# Side-chain swaps in a nanobody against acyl carrier protein

The target was an acyl carrier protein from Actinomycetota.

Target sequence: MTTVAEPAQLHDLIADVLDLDPGTVTDADTPATLPAWTSLRHLQLVVTLEEVYAVSFAYEEVRDVPSIGFLRDLLRGKGAAV

Starting nanobody, numbered sequentially along the chain: QVQLVESGGGLVQAGGSLRLSCAASGLTVSSYTNGWFRQAPGKEREFVAAIMLRGRLFYADSVKGRFTISRDNSKNTQYLQMNSLKPEDTAVYYCAALRVDRGSPSSIDEYWGQGTQVTVSS

Structure prediction before any mutation:
Amino acid sequence: MTTVAEPAQLHDLIADVLDLDPGTVTDADTPATLPAWTSLRHLQLVVTLEEVYAVSFAYEEVRDVPSIGFLRDLLRGKGAAV
Amino acid sequence: QVQLVESGGGLVQAGGSLRLSCAASGLTVSSYTNGWFRQAPGKEREFVAAIMLRGRLFYADSVKGRFTISRDNSKNTQYLQMNSLKPEDTAVYYCAALRVDRGSPSSIDEYWGQGTQVTVSS
Repeated sequence: MTTVAEPAQLHDLIADVLDLDPGTVTDADTPATLPAWTSLRHLQLVVTLEEVYAVSFAYEEVRDVPSIGFLRDLLRGKGAAV
Repeated sequence: QVQLVESGGGLVQAGGSLRLSCAASGLTVSSYTNGWFRQAPGKEREFVAAIMLRGRLFYADSVKGRFTISRDNSKNTQYLQMNSLKPEDTAVYYCAALRVDRGSPSSIDEYWGQGTQVTVSS
């Protein structure tokens, strides 16, 4: 049984979607600090987060993501254990 | 064998309309997030529109109000209706189908068409 995602697990999931090494992303990272965070990878990330955490996003919630920390707060607001 | 085939591109005057189609084989479009991306010469491929798995529609700000994405499950085809076209919409348009890999939720099965050219003249 897969355990509920923990804080470090969110960073590793994001790094994996962005094809970055584990442990290289932080809550302070943004699309501006991570060049790998392209519009394609952004859609892939949204699809992955919805599936892994069983949540749904409105486009307006994820269109302008100022940081990974923002994504964490958004996921928490939807009931994800992050 | 999965295949996505775009059609409907072409040359159109500014203000005109085009409808792009993306016919799928080897997968069922309703089981995927369906989307459109575009790439202009010398630029990165950019997001245009998507139908999320649960039916929500996403549009880039630059096309909202002008473009409509839709899907016809009986024809296994997704569509992009493009109205009020502008010269800056000129690009190769690619359809895509994306789904989380069943065996590895951090990876995505992704399929792409070969693209169709849209050229909007002023």

All structures and changes in binding described here came from computational prediction, not from laboratory measurement.

## 1. F58R

The predicted effect of F58R, in the binder's CDR2, was strongly negative. The phenylalanine had rested against target V46, A58, Y59 and V62, whereas the mutant could not be placed reliably on the target. A charged side chain probably suited this hydrophobic patch poorly.

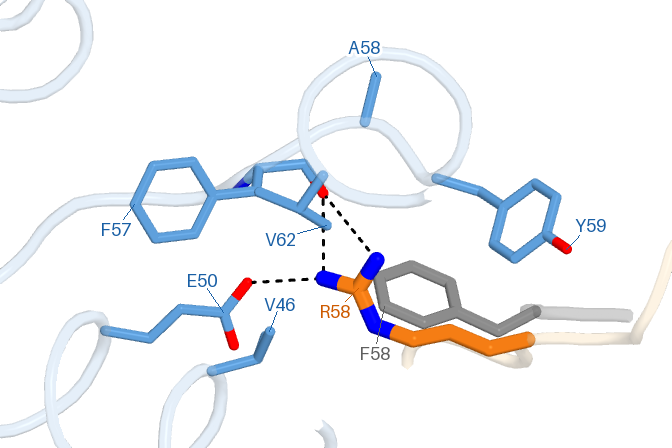
F58R, with the old side chain in gray, the new one in orange, and target residues including V46, Y59 and V62 in blue. Each close-up shows one of several predicted models, with close polar atoms joined by dashes; only those that persist from model to model count as bonds in the text.

## 2. R56L

R56L, also in CDR2, was expected to reduce affinity sharply. The arginine had formed a salt bridge with target E50, touched S56 and hydrogen-bonded to the backbone of F57. Leucine can make neither polar interaction, and no dependable binding mode emerged, suggesting that this position preferred a long, polar side chain.

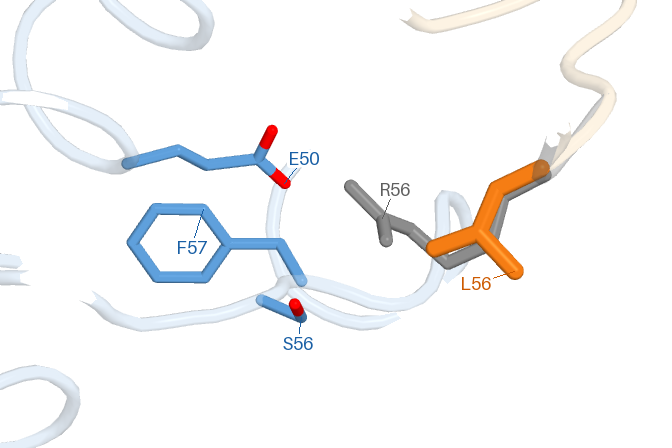
R56L, overlaid on the earlier design's pose, beside target E50, S56 and F57.

## 3. A50L

The modelled interface deteriorated with A50L. This CDR2 alanine had fitted against target L43, but leucine only grazed V47. Binder M52 shifted from target L43 to E50, and binder R45 and F47 lost their backbone hydrogen bonds to target S39. The extra bulk apparently disturbed a close fit.

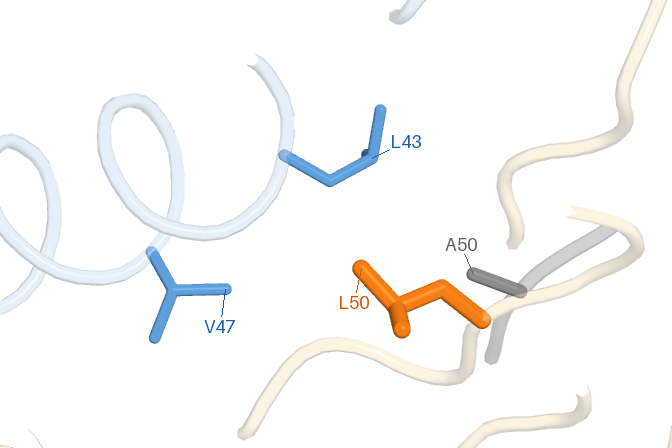
A50L with target L43 and V47.

## 4. M52F + I108L

Predicted affinity was lower for M52F + I108L. M52 in CDR2 had contacted target L43, and I108 in CDR3 had contacted target Q44. The mutant's placement was too uncertain to reveal new contacts, and neither swap could be blamed individually.

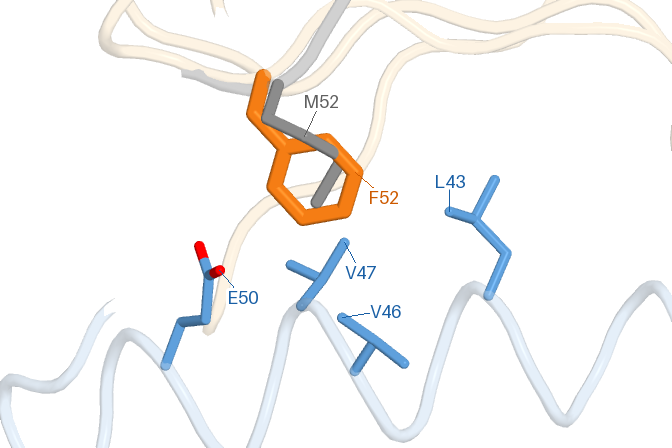
M52F among target L43, V46, V47 and E50.

## 5. R54K + R56K

The CDR2 pair R54K + R56K was predicted to be harmless but no better, so the starting design stayed. Like the arginine before it, K54 only skimmed target V55 and S56. K56 lay against target F57, without the earlier backbone hydrogen bond or salt bridge to E50. Those bonds therefore seemed dispensable, and lysine may have been tolerated better than leucine because it remained long and charged.

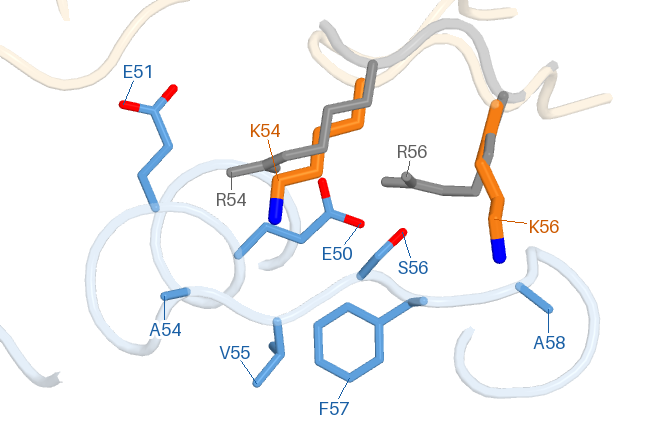
R54K + R56K beside target E50 and the stretch from A54 to A58.

## 6. S106D

S106D, in CDR3, had a negative predicted effect. Serine had hydrogen-bonded to target D16, whereas aspartate touched target L13 and brought a second negative charge close to D16. Repulsion was a plausible cause, although the salt bridge from binder K64 to target E60 also disappeared.

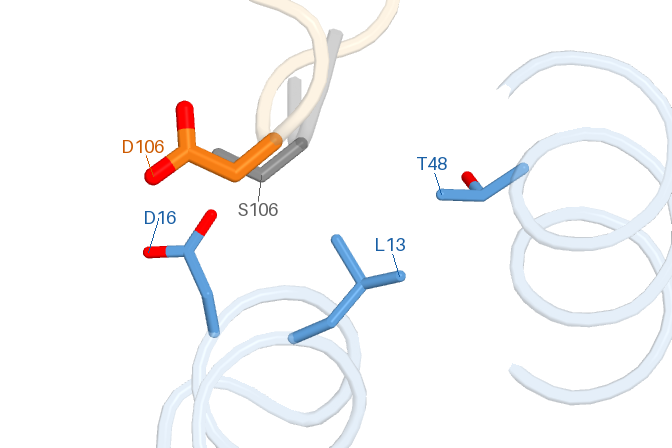
S106D near target L13, D16 and T48.

## 7. F58L + I108S

F58L + I108S was predicted to be harmful. L58 reached only target Y59, abandoning V46, A58 and V62, while S108 scarcely met target Q44. The backbone hydrogen bond from binder Y59 to target Y59 was also lost. Both smaller side chains gave up packing, so either could have contributed.

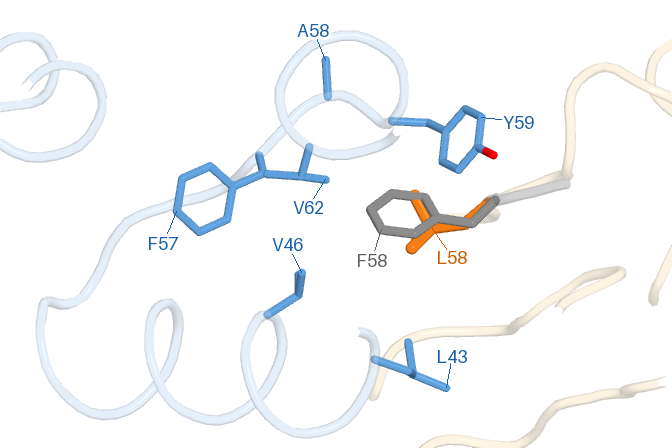
F58L with target V46, A58, Y59 and V62.

## 8. S106L

S106L was expected to enhance affinity, and this mutant became the best design so far. Leucine gave up the hydrogen bond to target D16 but lay against both D16 and L13. Elsewhere, binder R54 gained a hydrogen bond to the backbone of target V55. A nonpolar residue may have been a better neighbour for target L13 than serine or aspartate.

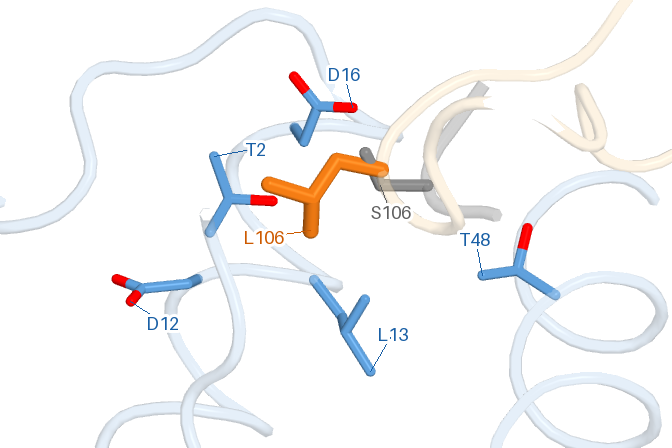
S106L near target D12, L13 and D16.

## 9. R56K + F58I

Adding R56K + F58I to the S106L design lowered predicted affinity. R56 had been resting against target S56 and F57, and K56 instead formed a salt bridge with E50 and a hydrogen bond to the F57 backbone. I58, however, retained only target Y59 from the hydrophobic patch. Since K56 had been tolerated in mutant 5, losing the ring was the likelier cause.

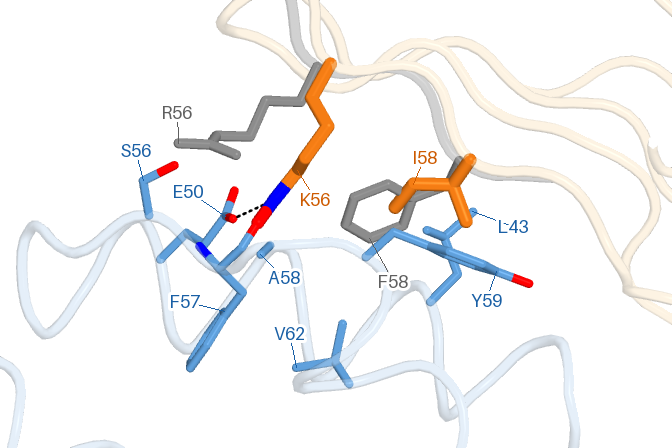
R56K + F58I with target E50, F57, Y59 and V62.

## 10. R54I

R54I left predicted affinity about the same and was not kept. Isoleucine lost the hydrogen bond to the target V55 backbone and merely brushed S56, while binder R102 and L106 gained contact with target V52. The lost bond was perhaps unimportant, or offset by the new packing.

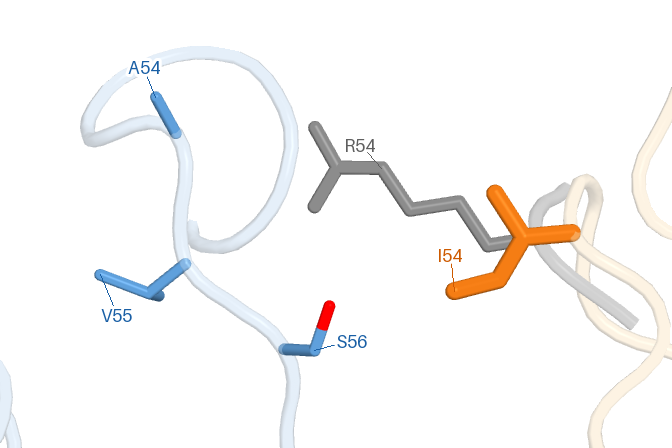
R54I beside target A54, V55 and S56.

## 11. T33I + V100R

With T33I + V100R, the modelled interface deteriorated severely. T33 in CDR1 and V100 in CDR3 had both touched target V47, and V100 had also met E51. Larger residues might have crowded this helix, but the mutant gave no trustworthy complex in which to check that idea.

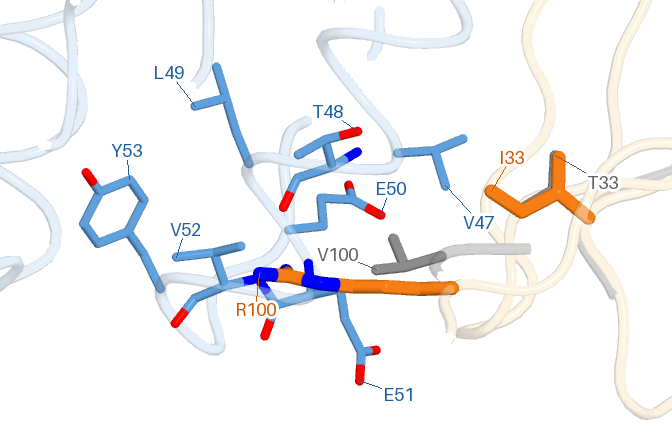
T33I + V100R, overlaid on the earlier design's pose, near target V47, T48 and E51.

## 12. F58Y + L106G

The predicted effect of F58Y + L106G was positive, and both swaps were carried forward. Y58 preserved the ring's contacts with target V46, A58, Y59 and V62 and added a hydrogen bond to the F57 backbone. G106 made only glancing contact with target L13, D16 and V17. Tyrosine's ability to pack and hydrogen-bond at once offered a reasonable explanation, but neither swap was tested alone.

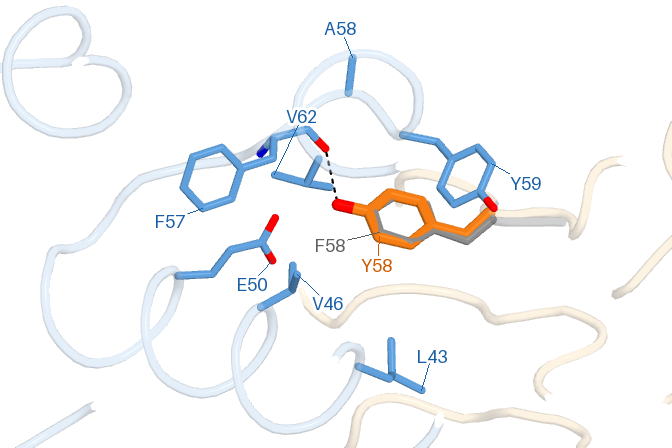
F58Y among target V46, F57, A58, Y59 and V62.

## 13. I108V + E110T

Predicted affinity was higher with I108V + E110T, making this CDR3 mutant the best design so far. V108 still touched target Q44, T110 hydrogen-bonded to it as glutamate had, and binder L98 now reached it too. Shorter side chains may have fitted better, or removing a negative charge may have helped against this acidic target.

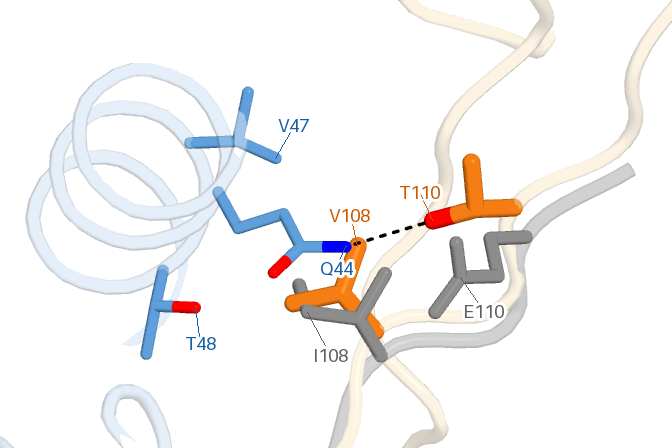
I108V + E110T with target Q44, V47 and T48.

## 14. Y58I + V100D

Y58I + V100D was predicted to be very harmful. I58 kept only target Y59, losing the rest of the patch and the bond to the F57 backbone. D100 hydrogen-bonded to target T48 and E51, the latter through a backbone group, but left V47 and put its negative charge near E51. The new bonds apparently could not make up for lost packing and charge repulsion.

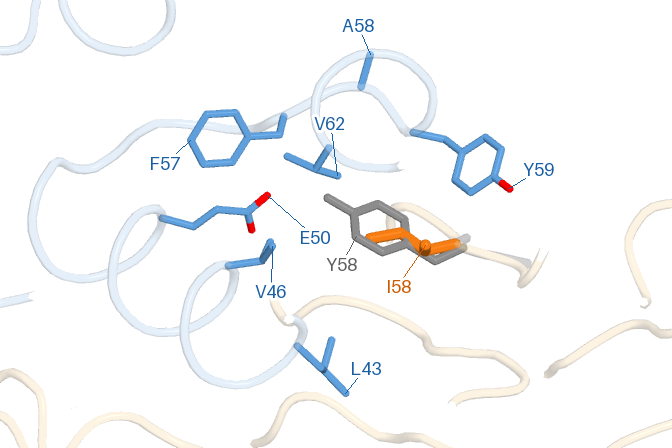
Y58I with target V46, F57, Y59 and V62.

## 15. R56F + Y58V

A large drop in affinity was predicted for R56F + Y58V. F56 lay along target S56, F57 and A58 but lacked arginine's hydrogen bond to S56. V58 reached only target Y59, which binder F47 no longer touched. The shrunken contact matched that of the other aliphatic residues at position 58, although losing the charge at 56 may also have mattered.

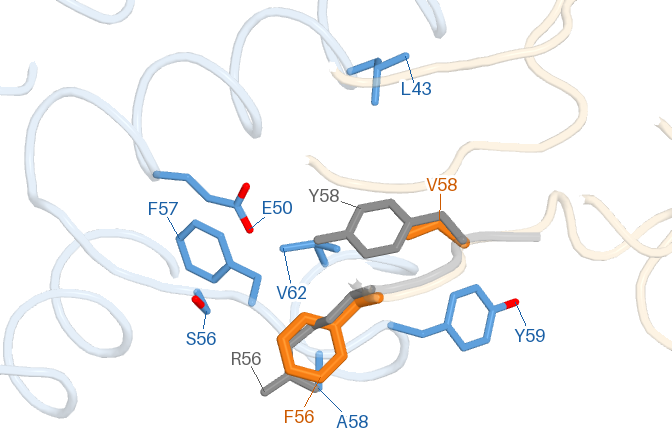
R56F + Y58V beside target S56, F57, A58 and Y59.

## 16. T33I + V100R

T33I + V100R, now made in the design from mutant 13, was expected to reduce affinity. I33 still met target V47, and R100 kept valine's contacts with V47, T48 and E51 while adding a salt bridge to E51. Elsewhere, binder R45 lost its backbone hydrogen bond to target S39, and binder A50 parted from target L43. Accommodating the larger residues may have loosened the fit farther away.

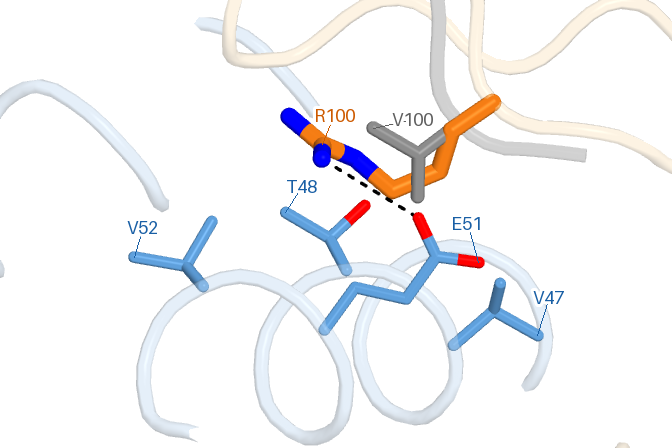
V100R with target V47, T48, E51 and V52.

## 17. Y59W + T110V

Y59W + T110V made the modelled interface deteriorate. In CDR2, binder W59 made a backbone hydrogen bond to target Y59, which the tyrosine had by then only grazed. V110 touched target Q44 but, lacking threonine's hydroxyl, lost the hydrogen bond. That loss may have contributed, as may the separation of binder F47 from target Y59 and of binder Y58 from target A58.

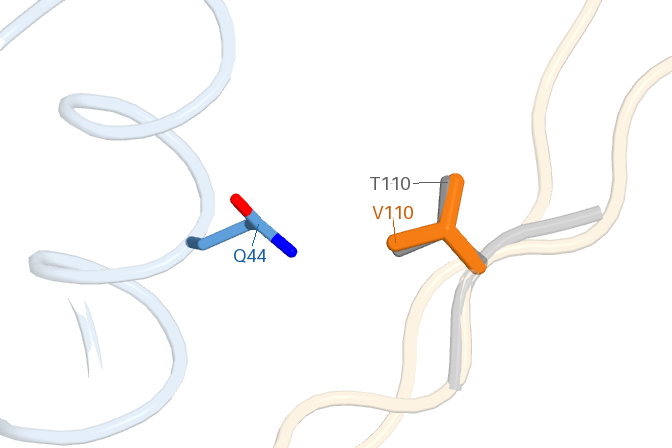
T110V beside target Q44.

## 18. M52Y

Predicted affinity was far lower with M52Y. Methionine had contacted target L43, whereas tyrosine lay against V47 and E50. Binder F47 also lost contact with target Y59, and binder R54 lost its bond to the target V55 backbone. A rigid ring probably could not fit where flexible methionine had, consistent with the earlier mutant containing M52F.

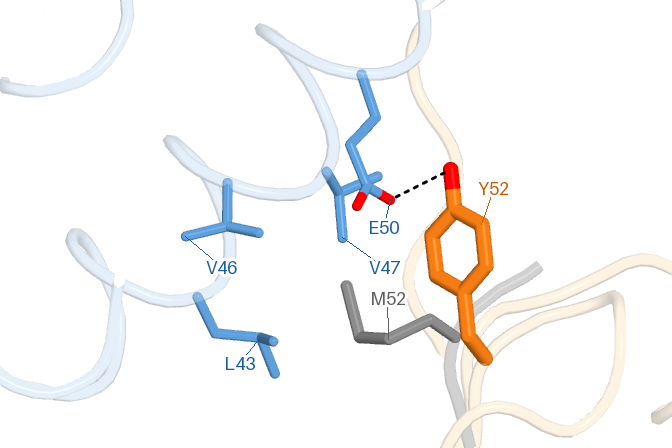
M52Y among target L43, V46, V47 and E50.

## 19. R54L

The predicted effect of R54L was neutral, and arginine was retained. Leucine gave up contact with target A54 and the hydrogen bond to the V55 backbone, only brushing V55 and S56. Binder V100 gained a backbone hydrogen bond to target E51. As with lysine and isoleucine, the side chain at position 54 seemed to matter little.

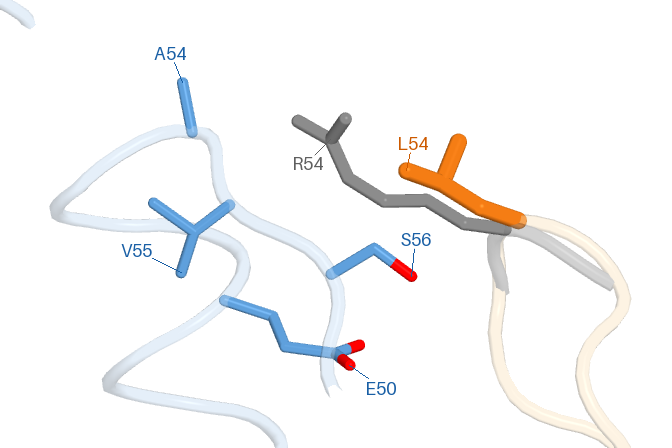
R54L near target A54, V55 and S56.

## What the predictions favored

The best design overall was mutant 13, which carried F58Y + S106G + I108V + E110T relative to the start. Its predicted affinity was much higher than the starting nanobody's, and its interface was modelled with confidence.

Final sequence: QVQLVESGGGLVQAGGSLRLSCAASGLTVSSYTNGWFRQAPGKEREFVAAIMLRGRLYYADSVKGRFTISRDNSKNTQYLQMNSLKPEDTAVYYCAALRVDRGSPGSVDTYWGQGTQVTVSS

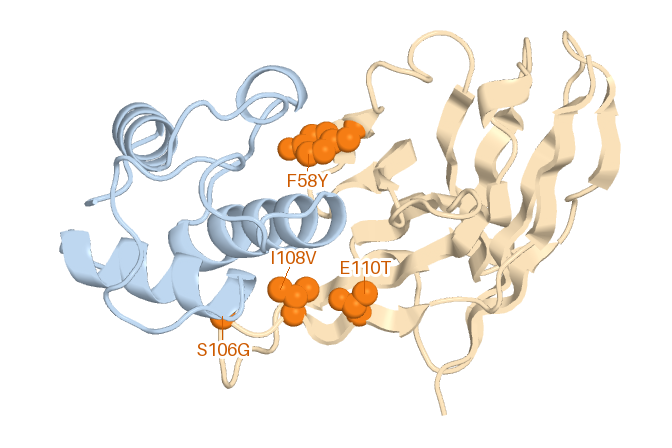
The final complex, with the target in pale blue, the binder in pale orange and the side chains that differ from the start as orange spheres.

The predictions favored an aromatic residue at binder position 58, covering target V46, A58, Y59 and V62, with tyrosine also bonding to the F57 backbone. Against target L43, they favored a small residue at 50 and flexible methionine at 52. Compact T33 and V100 suited target V47, while L98, V108 and hydrogen-bonding T110 surrounded target Q44. Position 56 appeared to prefer arginine or lysine, whereas 54 was permissive. Both leucine and glycine at 106 appeared in improved designs.

The binder's framework also contributed contacts, though these were never varied. F37, F47 and W112 between them covered target L40 and L43, and D61 and K64 paired with target R63 and E60, respectively.

The predictions argued against losing the ring at 58, adding bulk at 50 or 52, placing leucine at 56, and putting an acid near target D16. Paired swaps suggested, less firmly, avoiding either charge at 100 and keeping a hydrogen-bonding group at 110. An added salt bridge or hydrogen bond was often not enough to raise predicted affinity when hydrophobic packing was lost at the same time.